The target is bacteriophage Gp15 protein from Thomasclavelia, possibly a single domain of it: MINLLYESLPNSITVGDKDFLINTDFKYWIELSDALNNQDCDKTYLTNVILNLFVDEIPNQFNSEVFIAIKKFFDGNIETKDINESNEDCNIKNRIYDFKVDGDYFIAAFLQNYNIDLLKCDMHWFKFMALFHGLKDCELKQRMYYRSVNLATISDKKERSRIRKIQNKLKLDQKTISDEEIAQALW

The starting design is a 92-residue minibinder: MSEEEKFLAEIEEMLAEKRAELQEIVESGDEERFERFMQKLKADYEETAEEDPGLPLKAQKRLILLYHQVYIAGQAAFEEEMAEIRKERGGN

The site combines a target helix running through Lys43 to Asn52, the loop from Phe54 to Phe62, and the end of the chain from Glu180 to Trp187. The binder's third helix lies across all three, while its second helix meets target Gln61 and Trp187. All structures and binding effects described here are computed, and none is an experimental measurement. Each variant is compared with the parent sequence, meaning the best design up to that point, and all substitutions are in the binder.

Changing Leu65 to Trp and Ile72 to Asn, both in the third helix, is predicted to be deleterious. In the parent sequence, Leu65 rests against target Thr47 and Leu51, and Ile72 against target Lys43. The variant cannot be placed on the target with confidence, so its contacts are unknown. Crowding by the indole or the loss of nonpolar surface at position 72 could each be responsible.

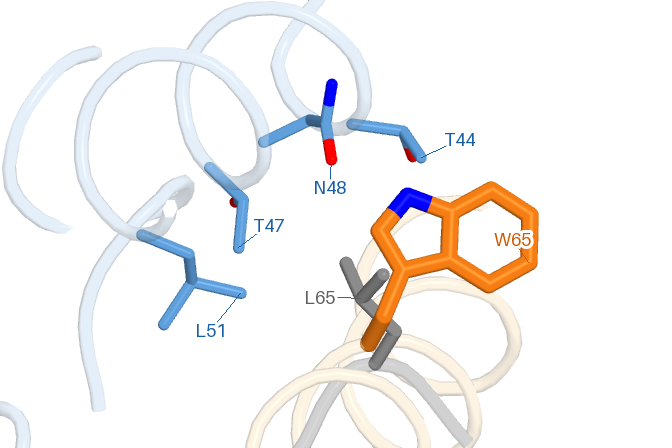
Leu65 to Trp near target Thr47, Asn48 and Leu51, with the old side chain gray, the new one orange and target residues blue. Dashes in these pictures mark polar contacts in a single prediction; the text counts only contacts that most of the models share.

Ile64 to His, in the third helix, gives a predicted gain. Histidine lies against target Leu51 and Phe62, just as isoleucine does. Nearby, binder Leu57 and Gln60 pick up target Glu57, and packing on target Ile58 passes from binder Leu57 and Lys61 to Gln60. The flat ring may seat the helix better against the loop, though the contacts do not establish this. His64 is carried forward.

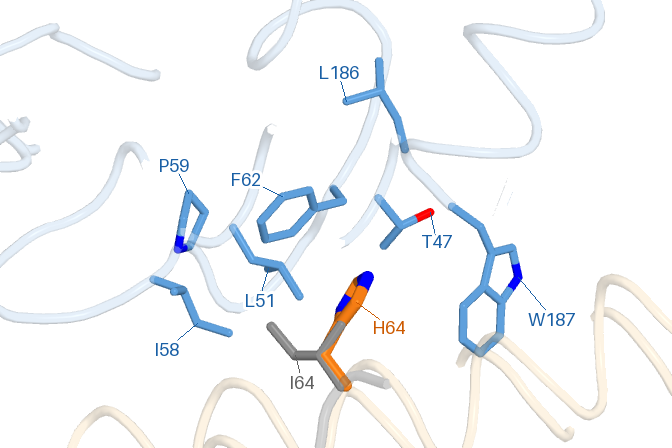
Ile64 to His among target Leu51, Ile58, Phe62 and Trp187.

Together, Tyr45 to Arg and Gln75 to Met are expected to enhance affinity greatly. On the second helix, Arg45 retains the tyrosine's contact with target Trp187 and adds a hydrogen bond to its backbone. Arginine suits such a spot, offering a long stem for packing and a tip rich in hydrogen-bond donors. On the third helix, Met75 only grazes target Gln184, where Gln75 has no stable partner. Hydrogen bonds also appear from binder Lys42 to the backbone of target Phe62 and from binder Gln69 to target Thr44. The contacts suggest a role for Arg45, but neither substitution is tested alone. Both join the parent sequence.

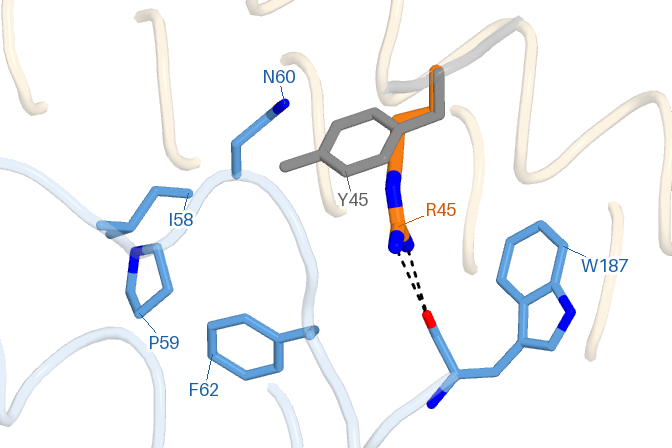
Tyr45 to Arg beside target Asn60, Phe62 and Trp187.

Tyr71 to Arg, in the third helix, brings a large predicted loss. The tyrosine leans on target Gln184 and Trp187. Arginine still touches Trp187 and hydrogen-bonds to the target backbone at Gln184, Ala185 and Trp187. However, binder Lys42 and Arg45 lose their bonds to the target backbone, and binder Leu41 loses its contact with target Trp187. The new bonds seem to come at the expense of the second helix's hold.

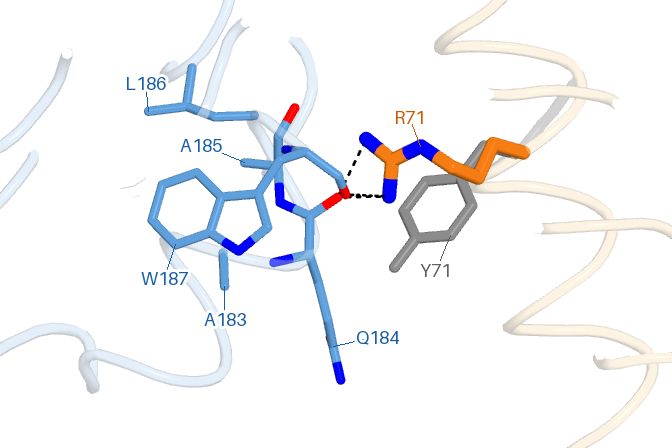
Tyr71 to Arg alongside the target segment from Ala183 to Trp187.

Tyr71 to Ala is predicted to be neutral. Alanine keeps contact with target Trp187 but gives up Gln184. Binder Met75 now settles against both, and binder Met38 reaches Trp187. These flexible neighbours may compensate for the missing ring. The parent sequence keeps Tyr71.

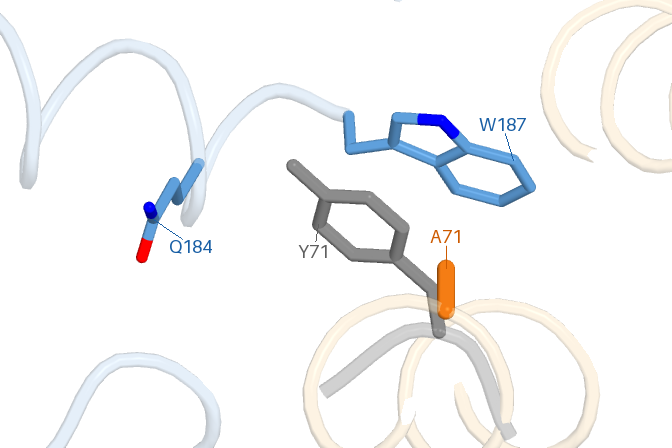
Tyr71 to Ala next to target Gln184 and Trp187.

Combining Leu41 to Met in the second helix with His68 to Thr in the third is expected to reduce affinity sharply. His68 links separate parts of the site, hydrogen-bonding to target Thr47 and to the backbone of target Gln184 and Ala185 while packing against Thr47 and Trp187. The shorter threonine merely touches Ala185. Met41, meanwhile, has only a faint contact with target Trp187, against which leucine packs. Losing the histidine bridge is a plausible cause, but the effects cannot be separated here.

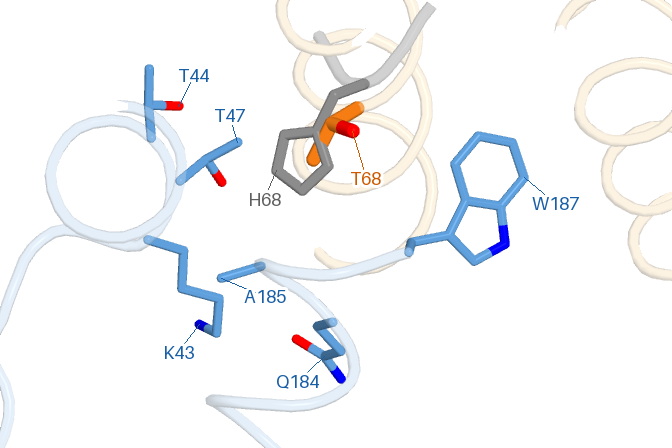
His68 to Thr with target Thr47, Gln184, Ala185 and Trp187.

A large predicted loss follows Glu46 to Arg paired with Ile72 to Tyr. On the second helix, Arg46 preserves the glutamate's contacts with target Asn60 and Gln61 and adds a bond to the backbone of target Trp187. Tyr72 extends beyond target Lys43 to Thr44 and Ala185, hydrogen-bonding to Thr47 and the Ala185 backbone. Both are partners of binder His68, so the tyrosine may intrude on that arrangement. Binder Leu41 also loses target Trp187, and binder Lys42 its bond to target Phe62. Either substitution could contribute.

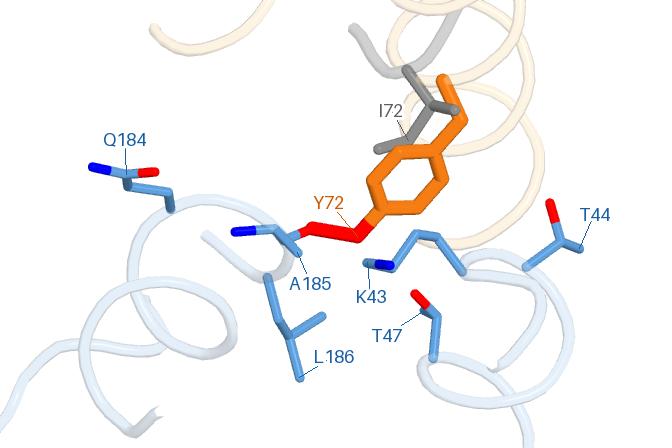
Ile72 to Tyr near target Lys43, Thr44, Thr47 and Ala185.

Lys61 to Met, in the third helix, is predicted to be strongly deleterious. Lysine lays its hydrocarbon stem along target Leu51 and Ile58 and hydrogen-bonds to target Asn52. Methionine can mimic the stem but lacks the charged amine, which suggests that the polar tip matters. The explanation is tentative, since the variant yields no reliable bound arrangement.

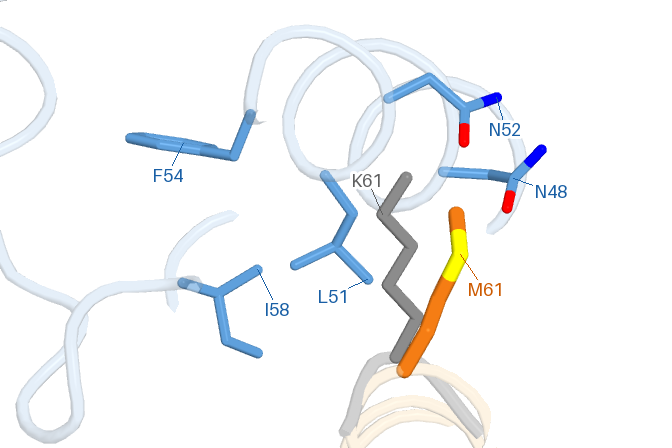
Lys61 to Met, with the variant overlaid on the parent's pose, near target Leu51, Asn52 and Ile58.

Tyr67 to Phe with Tyr71 to Ala leaves predicted binding about the same. Position 67, on the third helix, hardly reaches target Trp187 with or without its hydroxyl. Ala71 behaves as before, with binder Met38 and Met75 again closing in on that tryptophan. Neither substitution is adopted.

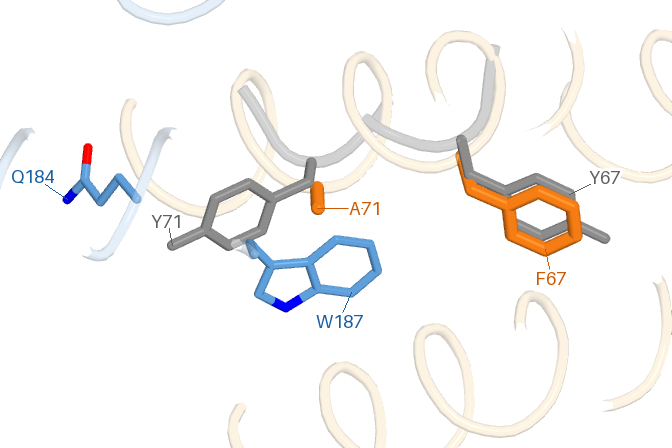
Tyr71 to Ala and Tyr67 to Phe beside target Gln184 and Trp187.

No appreciable change in affinity is expected from Leu57 to Val and Gln69 to Asn, both in the third helix. Valine covers the same target residues as leucine, namely Val55, Asp56 and Glu57. The shorter Asn69 loses the hydrogen bond to target Thr44 and only brushes it, so that bond appears dispensable. The parent sequence is unchanged.

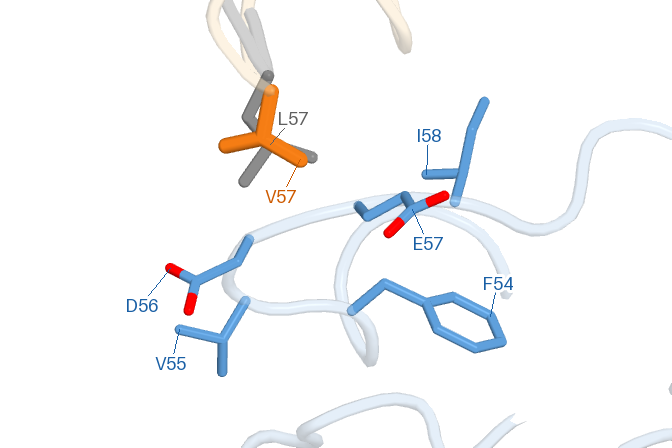
Leu57 to Val against the target loop from Phe54 to Ile58.

Leu41 to Phe produces a large predicted loss. Both side chains touch target Trp187, but the surroundings change. Binder His68 loses its packing on Trp187 and its bond to the backbone of target Gln184, and binder Lys42 lets go of target Phe62. New bonds, from binder His64 to the Trp187 backbone and from His68 to target Thr44, apparently do not compensate. The bulkier ring may disturb how the end of the target sits between the binder's helices.

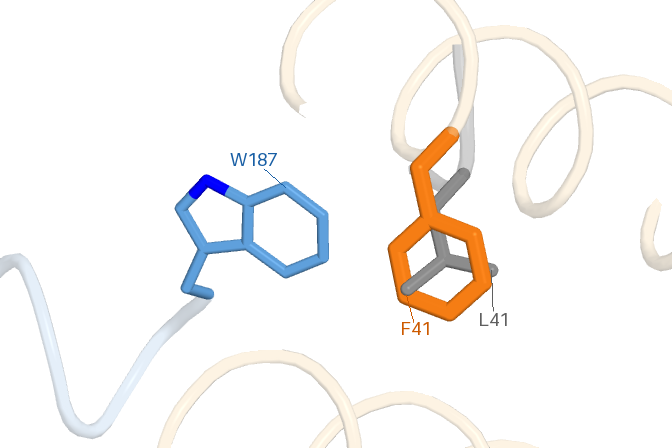
Leu41 to Phe next to target Trp187.

His68 to Leu is expected to reduce affinity greatly. Leucine preserves the packing against target Thr47 and Trp187, but its side chain cannot hydrogen-bond to Thr47 or to the backbone of Gln184 and Ala185. Binder Lys42 and Gln69 lose their hydrogen bonds too. This variant isolates position 68 and, in agreement with the threonine variant, suggests that it needs a polar bridge as well as bulk.

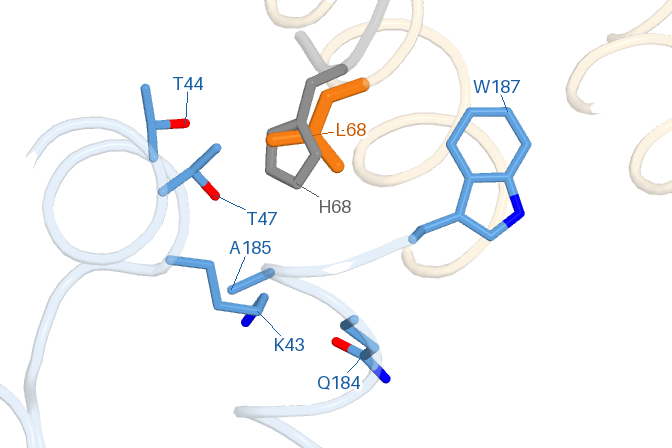
His68 to Leu among target Thr47, Gln184, Ala185 and Trp187.

The pairing of Glu46 to Leu and Tyr71 to Phe is predicted to be neutral. Leu46 rests on target Asn60 and Gln61, although the bond from its backbone to Asn60 is gone. Phe71 meets target Gln184 and Trp187 as tyrosine does, implying that the hydroxyl adds little. The pair is not carried forward.

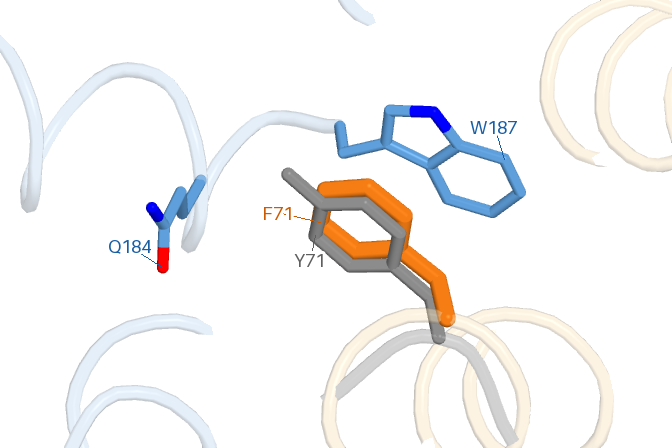
Tyr71 to Phe with target Gln184 and Trp187.

With Lys42 to Arg, in the second helix, predicted affinity holds steady. Arginine reproduces both the hydrogen bond to the backbone of target Phe62 and the contact with target Trp187. Either long, positively charged side chain seems to serve, and Lys42 stays.

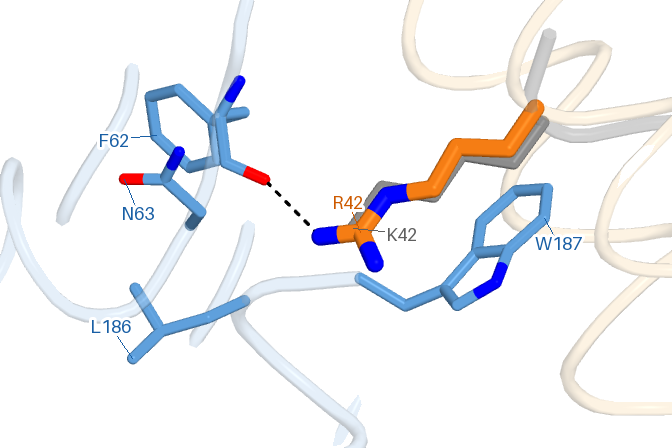
Lys42 to Arg near target Phe62, Asn63 and Trp187.

Leu57 to Met yields neither a predicted gain nor a loss. Methionine keeps target Val55, Asp56 and Glu57 and also reaches Phe54 and Ile58. Taken with the valine variant, this suggests a tolerant position where wider coverage of the loop earns little. Leu57 is retained.

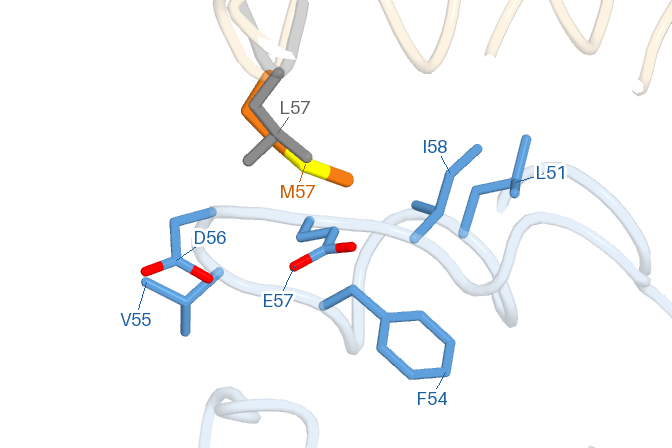
Leu57 to Met beside target Leu51 and the loop from Phe54 to Ile58.

On its own, Glu46 to Leu is predicted to be neutral. Leucine again trades the backbone bond to target Asn60 for packing and keeps target Gln61, while binder Ala49 also meets Asn60. Binder Lys42 loses its bond to target Phe62 at no evident net cost, so that bond alone is unlikely to explain the large losses in other variants. The parent sequence keeps Glu46.

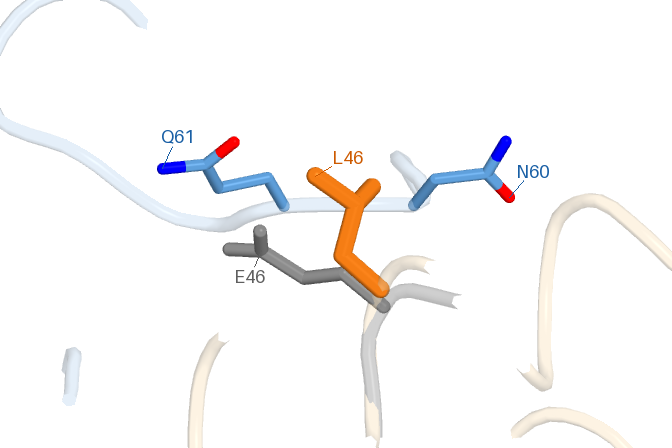
Glu46 to Leu next to target Asn60 and Gln61.

Ile72 to Trp is predicted to be strongly deleterious. The indole keeps target Lys43 and adds Gln184 and Ala185, while binder Gln69 loses its bond to target Thr44. That bond also disappears in neutral variants, so the contacts do not readily explain the result. As with tyrosine here, a large ring may crowd the place where the target's helix and terminal segment meet.

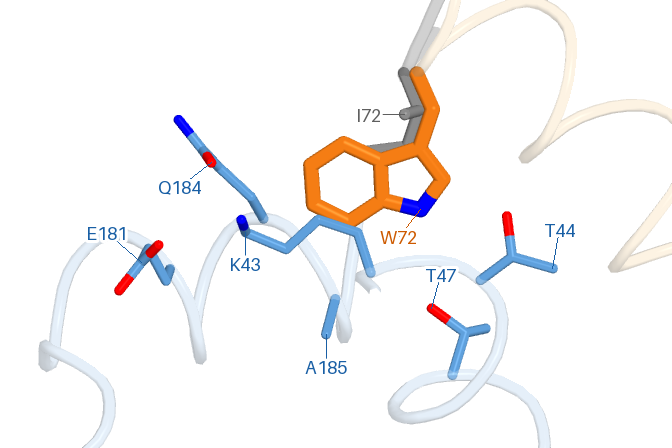
Ile72 to Trp among target Lys43, Thr44, Gln184 and Ala185.

The best design overall carries Tyr45 to Arg, Ile64 to His and Gln75 to Met, with a confidently modelled interface and a large predicted gain over the start. Its sequence is: MSEEEKFLAEIEEMLAEKRAELQEIVESGDEERFERFMQKLKADREETAEEDPGLPLKAQKRLHLLYHQVYIAGMAAFEEEMAEIRKERGGN

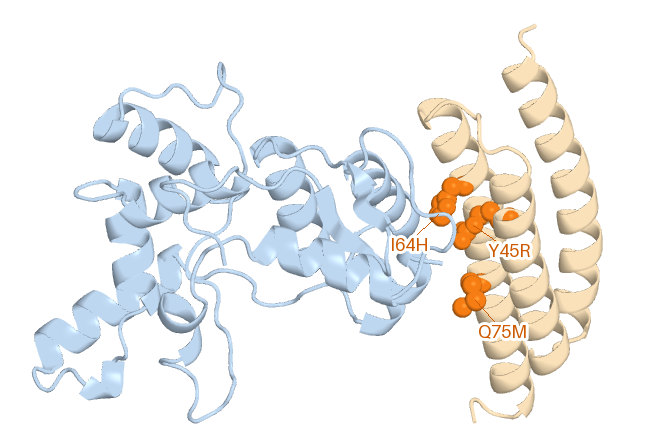
The whole final complex, with the target pale blue, the binder pale orange and the side chains that differ from the start as orange spheres.

The predictions favor a binder that surrounds target Trp187 and ties the backbone leading up to it to the target helix bearing Thr47. On the binder's third helix, this calls for histidine at 68 as the polar bridge, histidine at 64 against target Leu51 and Phe62, and lysine at 61 to combine packing with a bond to target Asn52. On the second helix, the favored set around Trp187 is leucine at 41, lysine or arginine at 42, and arginine at 45, whose benefit is seen only together with Met75. Binder positions 46, 57, 67 and 69 accept some variation, and 71 takes tyrosine, phenylalanine or alanine.

The predictions argue against aromatic rings in place of binder Leu41 or Ile72, arginine at 71, and nonpolar replacements at 61 or 68. Leu65 is best kept too, though the evidence comes only from a paired substitution. Added contacts are a poor guide at this site, since several variants gain them while disturbing the arrangement around target Trp187 and are predicted to bind much more weakly.